A nanobody interface with dTDP-fucosamine acetyltransferase

An arginine on a strand of dTDP-fucosamine acetyltransferase is the most distinctive residue of this site, meeting both aromatic and polar side chains of a 115-residue nanobody. Structures and binding changes alike are computed rather than measured, the changes following from how a predictive model scores each variant's interface.

Target sequence: MKSVIVRPFENSDLADAAAALVDVHATDGYPVEGVDEPETWLRSADVIAAWVGEVDGAVVGHVAIMRPHGEDAVSLWMQQSGDKEDQIAVLARLFVVKSARKHAVGERLMQAAMSYAEEHGLRLVLDVMTKDIAAMRLYERLGWREIGQAPHHYGSGQSIDAVCYVAPSS

Starting nanobody: QVQLQESGGGLVQAGGSLRLSCAASGSISSSAIWTWYRQAPGKQREWVATMQPDGRKNYASSVEGRFTLSRDNAKNTVYLQMNSLKPEDTAVYYCNLELKREFYWGQGTQVTVSS

Backbone model:
Amino acid sequence: MKSVIVRPFENSDLADAAAALVDVHATDGYPVEGVDEPETWLRSADVIAAWVGEVDGAVVGHVAIMRPHGEDAVSLWMQQSGDKEDQIAVLARLFVVKSARKHAVGERLMQAAMSYAEEHGLRLVLDVMTKDIAAMRLYERLGWREIGQAPHHYGSGQSIDAVCYVAPSS
Amino acid sequence: QVQLQESGGGLVQAGGSLRLSCAASGSISSSAIWTWYRQAPGKQREWVATMQPDGRKNYASSVEGRFTLSRDNAKNTVYLQMNSLKPEDTAVYYCNLELKREFYWGQGTQVTVSS
């Protein structure tokens, strides 16, 4: 019987989370920026909190919530709600290795992030590429609402279609 | 469960007016947030206007000055008064209600503005 755990990210997880990210890129092409420096991609001063998912003691997934830094989803939500930027956090860097996806690790990661945001009075927003049907279905199943569409920008002037969502409030 | 019913849509000539209503059945907390969205054929859903629990209102720039939100708390109903309508306002208009940890959607009401 496999053991599934979702818990707060610790600095000692960085190497294992980076290895999981490389696996996800190899199977899915996420992140579209590539994985040349995966530990650097995972580290950010803007991270408020992060979690890892484990199966049988192995790190297989990750999610973070981040301070806003000019994201279109943040701008859309501020316009619609009148909320201030310091009331908003961005859910980002959600990934689960392909071999672990049948264990609901992604849903549990989302629930951990959503519980943290509720406890700290933060409204979560995210964007997701429109081609990522599985992620969009997950967010809608968890009660998130589409708030608009905006291109996701990457590389040197490249963009891809994305949908922006807001989490339900408590 | 809360159910929403939109009404008031229809066909109108450019420059005309319509008033949409969204009525909620069931208990509505004082924390209710009401939002109108619209979707034209072949286009993405677009935010129109939001009413906060304290009565503050926000409008999309495309409708500001022409559309007005109001509500009747005794009837659990929000209204969207749409004046100076243009053909580009043609869409299905959807009411959304946020209560606690849930969003509720109506089935939509068609607005058609002829030139």

Numbering is sequential along each chain and follows no antibody scheme. The arginine, target Arg145, contacts binder Tyr37, Asn96, Phe103 and Trp105. The binder's CDR2 loop meets the end of a target helix at Gln80 and Ser81, while CDR3 lies along the target's C-terminal tail. Each variant is made from and compared with the current lead, initially the starting nanobody, and all mutations are in the binder.

(1) R101L leaves predicted affinity about the same and is not kept. In CDR3, Arg101 forms a salt bridge with target Glu118 and a main-chain hydrogen bond with target Ser169. Leucine loses the bridge but retains the hydrogen bond and rests against Ser169 and Ser170, so the new packing may offset the lost charge pair.

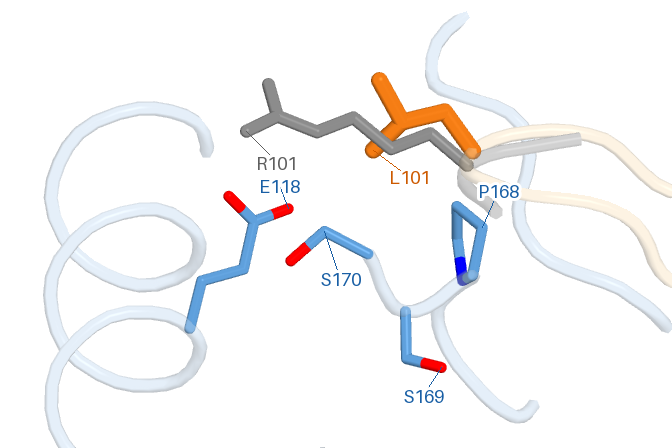
R101L beside target Glu118, Ser169 and Ser170, with the old side chain in gray, the new one in orange and target residues in blue. The close-ups each come from a single predicted structure, whose polar contacts are dashed; the text counts only contacts that most of the models share.

(2) T50H is far inferior by the score and is discarded. Thr50 in CDR2 hydrogen-bonds to the backbone of target Gln80. The histidine variant cannot be placed reliably on the target, perhaps because its ring is too large for a position where a short hydroxyl side chain already reaches the helix.

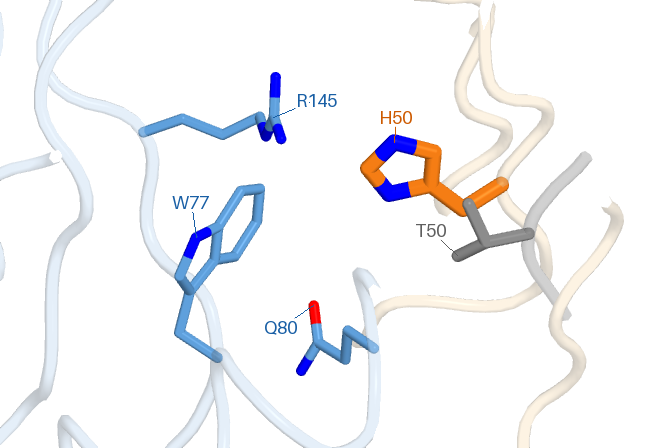
T50H with target Trp77, Gln80 and Arg145.

(3) With E98Q, predicted affinity falls sharply, and glutamate stays. Glu98 in CDR3 forms a salt bridge with target Arg123 and hydrogen-bonds to the backbone and side chain of target Ser169. The variant has no dependable binding geometry. Since glutamine is nearly the same size, the missing negative charge is the likely cause.

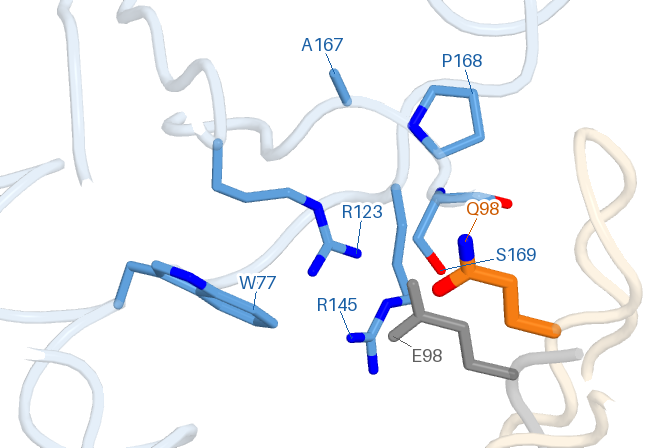
E98Q with target Arg123, Arg145 and Ser169.

(4) N58M is superior by the score and becomes the current lead. Asn58 in CDR2 hydrogen-bonds to the backbone of target Gln80, whereas methionine lies across Gln80, Ser81 and Gly82. A flexible, nonpolar chain covering the end of this helix may be worth more than a hydrogen bond for which water competes.

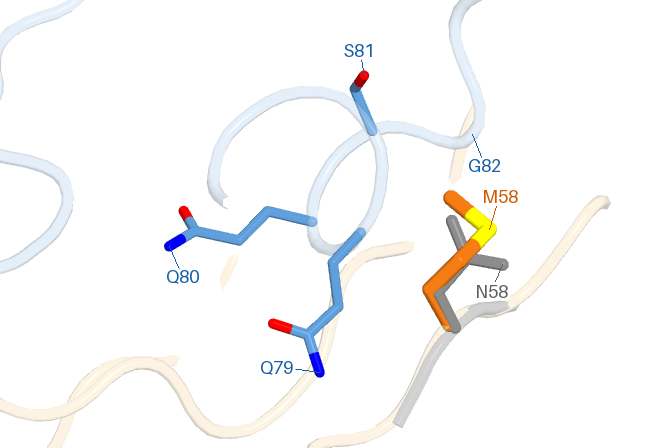
N58M with target Gln79, Gln80, Ser81 and Gly82.

(5) R56L brings a large fall in predicted affinity and is dropped. In the current lead, Arg56 of CDR2 donates a hydrogen bond to the backbone of target Gly82. A leucine side chain has no donor, which may explain why the variant's position on the target becomes uncertain.

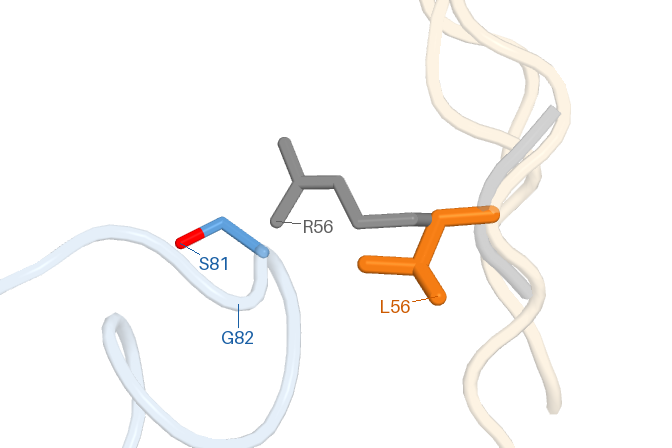
R56L, laid onto the earlier design's pose, with target Ser81 and Gly82.

(6) By the score, I33W is much inferior, so the lead stands. Ile33 in CDR1 only grazes target Arg123. Tryptophan reaches target Ser81, but binder Met58 loses its own contact with that serine, suggesting that the bulky ring disturbs the fit of CDR2.

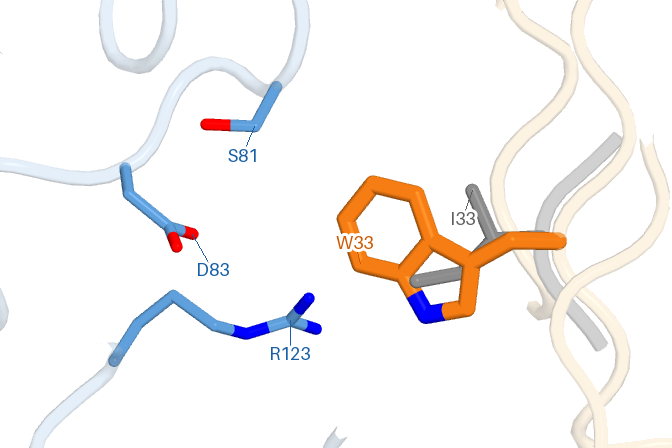
I33W with target Ser81, Asp83 and Arg123.

(7) I33F lowers predicted affinity steeply and is set aside. In place of isoleucine's marginal contact with target Arg123, no trustworthy arrangement of the complex emerges. Taken with the tryptophan result, this suggests that position 33 has little room for an aromatic ring.

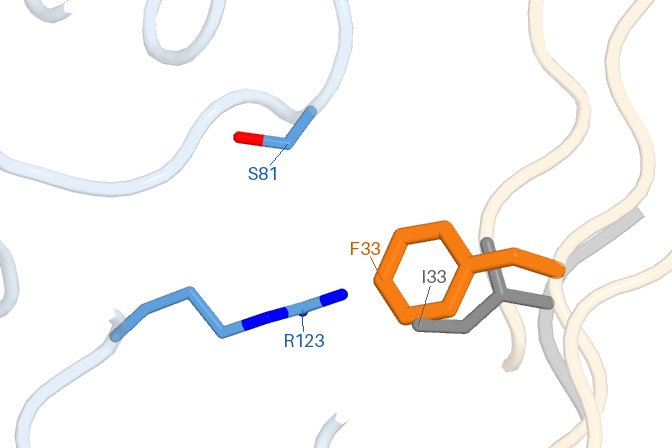
I33F with target Ser81 and Arg123.

(8) E98M proves far inferior by the score and is not retained. Methionine can replace neither glutamate's salt bridge to target Arg123 nor its strong hydrogen bonding to Ser169, and the binding mode is unresolved. Polar and nonpolar neutral replacements thus fare alike, strengthening the case for a carboxylate.

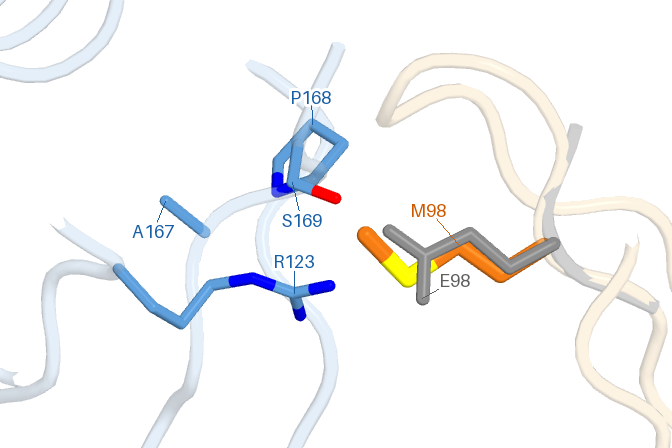
E98M, superposed on the earlier design's pose, with target Arg123 and Ser169.

(9) Under R101S, predicted affinity holds steady, and the lead keeps its arginine. Serine gives up the salt bridge to target Glu118, preserves the main-chain bond to Ser169 and contacts Ser170. The bridge again seems dispensable, unlike the one made by binder Glu98.

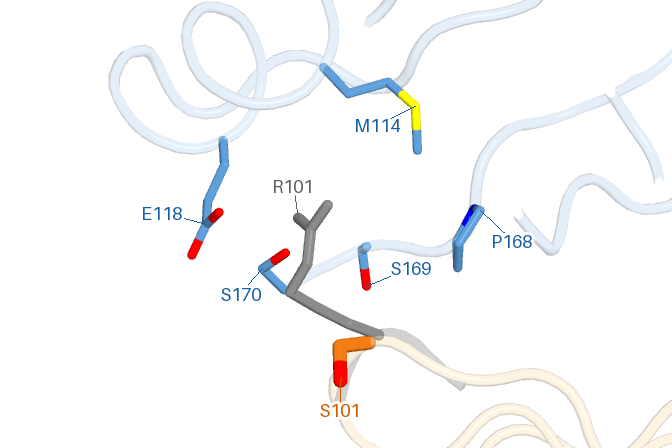
R101S with target Glu118, Ser169 and Ser170.

(10) R101L+E102R raises predicted affinity greatly, and both mutations enter the current lead. Leu101 again trades the bridge to target Glu118 for packing against Ser169 and Ser170. Its CDR3 neighbour at 102 only brushes target Pro168, before and after, while binder Glu98 loses its bond to the Ser169 side chain. These contacts do not account for the gain. R101L alone is neutral in the starting design, which points to Arg102 or the combination, but E102R is not tested separately in this comparison.

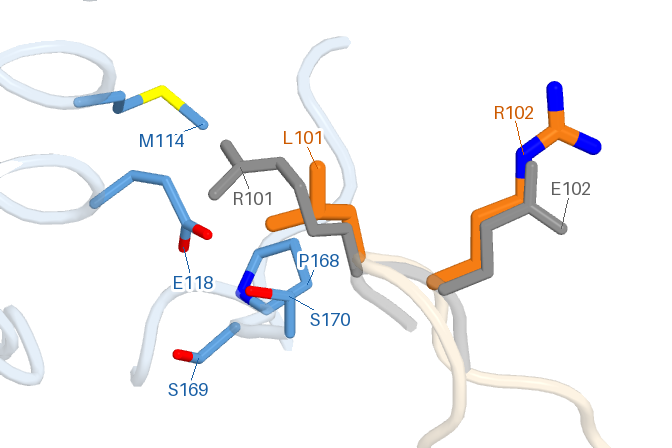
R101L+E102R with target Glu118, Pro168, Ser169 and Ser170.

(11) M58N+L101R is inferior by the score, and neither reversion is adopted. Arg101 regains the bridge to target Glu118 and still lies against Ser169 and Ser170, but lacks the main-chain hydrogen bond. Asn58 merely skims target residues 79 to 82, where methionine packs. Lost cover of the helix end would agree with variant 4, although either mutation could contribute.

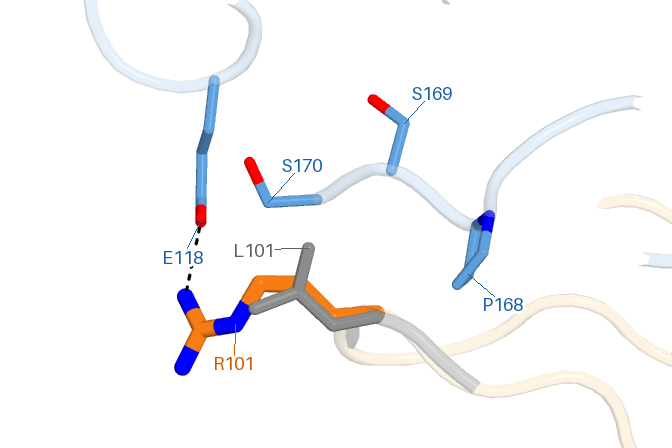
L101R with target Glu118, Ser169 and Ser170.

(12) K100S+L101N scores level with the current lead and is not carried forward. Lys100 in CDR3 has only glancing contact with target Ser169 and Ser170, and serine makes no lasting contact. Asn101 still packs against Ser169 and hydrogen-bonds to its backbone, though leucine's contact with Ser170 is gone. Position 101 appears to engage the tail with quite different side chains.

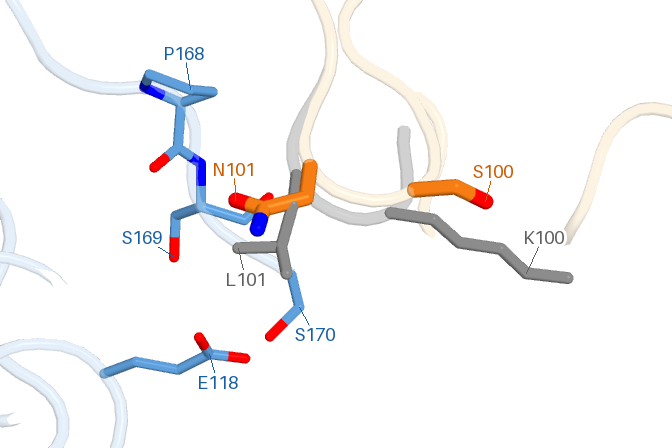
K100S+L101N with target Glu118, Pro168, Ser169 and Ser170.

(13) After R102W, predicted affinity falls a long way, so arginine remains. Arg102 scarcely reaches target Pro168, whereas tryptophan settles against target Gly143, as binder Phe103 now does too. The added contact may reflect an unfavourable shift of CDR3, or the lost positive charge may matter; the contacts alone leave this open.

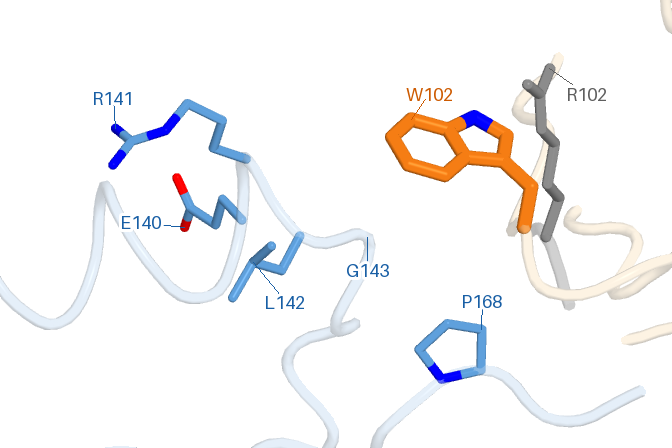
R102W with target Glu140, Arg141, Leu142, Gly143 and Pro168.

(14) E98Y+L101V is greatly inferior by the score and is rejected. In the lead, these positions hold target Arg123, Ser169 and Ser170, but the variant yields no reliable complex. Loss of the Glu98 carboxylate is the probable cause given variants 3 and 8, although an effect of valine cannot be excluded.

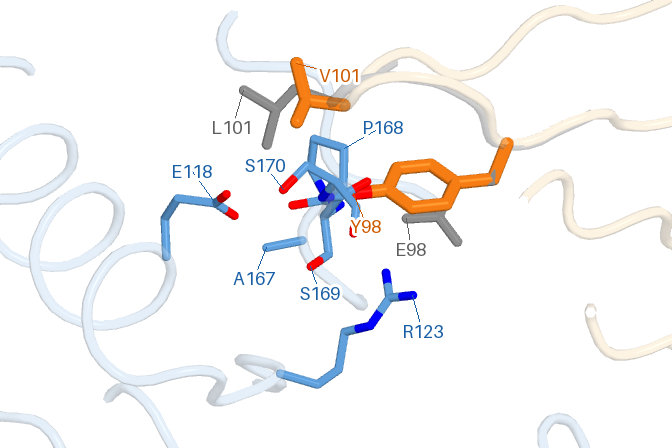
E98Y+L101V, overlaid on the earlier design's pose, with target Glu118, Arg123, Ser169 and Ser170.

(15) I33T makes no appreciable difference to predicted affinity, and isoleucine stays. The faint contact with target Arg123 disappears, and threonine forms no persistent replacement. That contact evidently contributes little, which supports bulk as the difficulty with the aromatic substitutions.

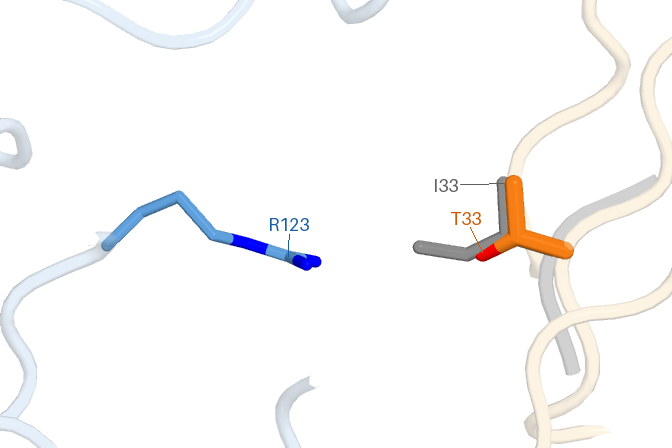
I33T with target Arg123.

(16) F103Q causes a steep fall in predicted affinity and is not kept. Phe103 in CDR3 lies on a patch formed by target Trp144, Arg145, Val166, Ala167 and Pro168. Glutamine hydrogen-bonds to the backbones of Gly143 and Trp144 but packs only against Arg145. Binder Glu98 gains a salt bridge to Arg145, while binder Leu101 loses its packing against Ser169. The new polar interactions apparently cannot replace a broad, largely nonpolar contact.

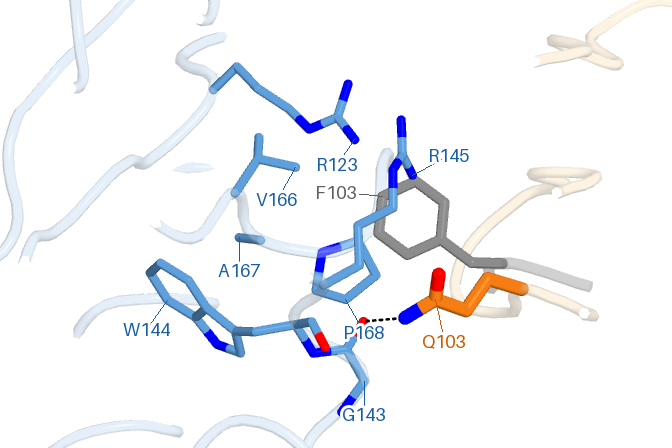
F103Q with target Gly143, Trp144, Arg145, Val166, Ala167 and Pro168.

(17) With L99Q, predicted affinity rises, and the variant becomes the current lead. Leu99 in CDR3 has no consistent contact with the target, and glutamine only just reaches target Ser169. So slight a contact does not explain the gain, though an effect on the loop's shape or solvation is possible.

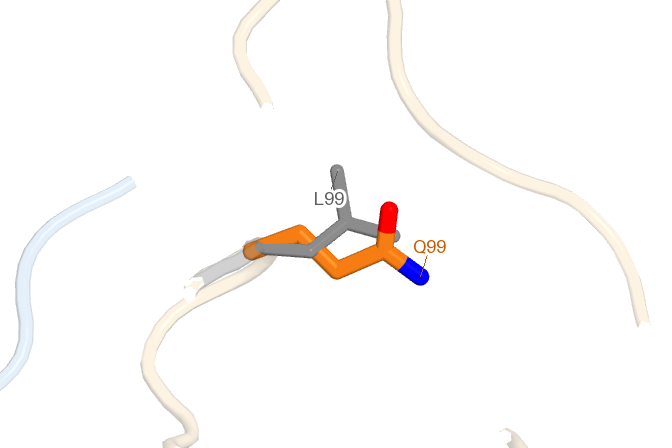
L99Q, with no target residue near enough to be drawn.

The best design overall carries N58M+L99Q+R101L+E102R. It is far superior to the starting nanobody by the score, and its interface is predicted with confidence.

Final sequence: QVQLQESGGGLVQAGGSLRLSCAASGSISSSAIWTWYRQAPGKQREWVATMQPDGRKMYASSVEGRFTLSRDNAKNTVYLQMNSLKPEDTAVYYCNLEQKLRFYWGQGTQVTVSS

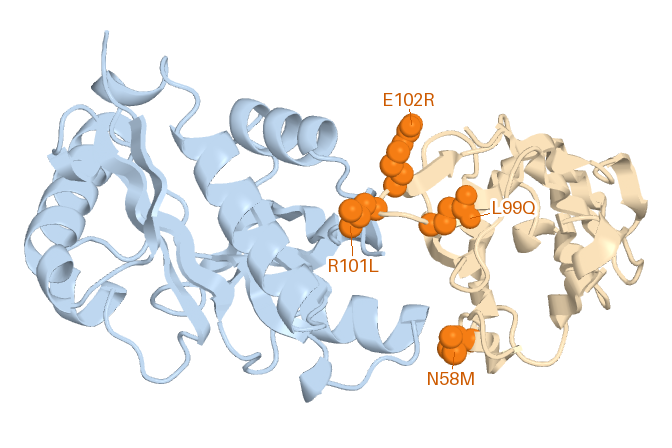
The whole final complex, with the target in pale blue, the binder in pale orange and side chains that differ from the start as orange spheres.

The predictions favour a binder with a carboxylate at position 98, facing target Arg123 and the Ser169 backbone, and phenylalanine at 103, covering the patch around target Arg145 and Pro168. At the helix end they favour a small hydrogen-bonding residue at binder position 50, a donor such as arginine at 56 and a flexible nonpolar chain at 58. Binder Tyr37, Asn96 and Trp105 also hold Arg145, while Gln44, Trp47 and Gln52 meet target Gln149, Gln79/Gln80 and Ser81 respectively, though none of these binder positions is tested by mutation.

Binder position 101 accepts varied side chains that stay in contact with the target's tail. Gln99 and Arg102, the latter introduced with Leu101, are favoured despite making little direct contact. The predictions argue against aromatic bulk at 33, 50 or 102, leucine at 56, a neutral residue at 98, and trading the ring at 103 for hydrogen bonds.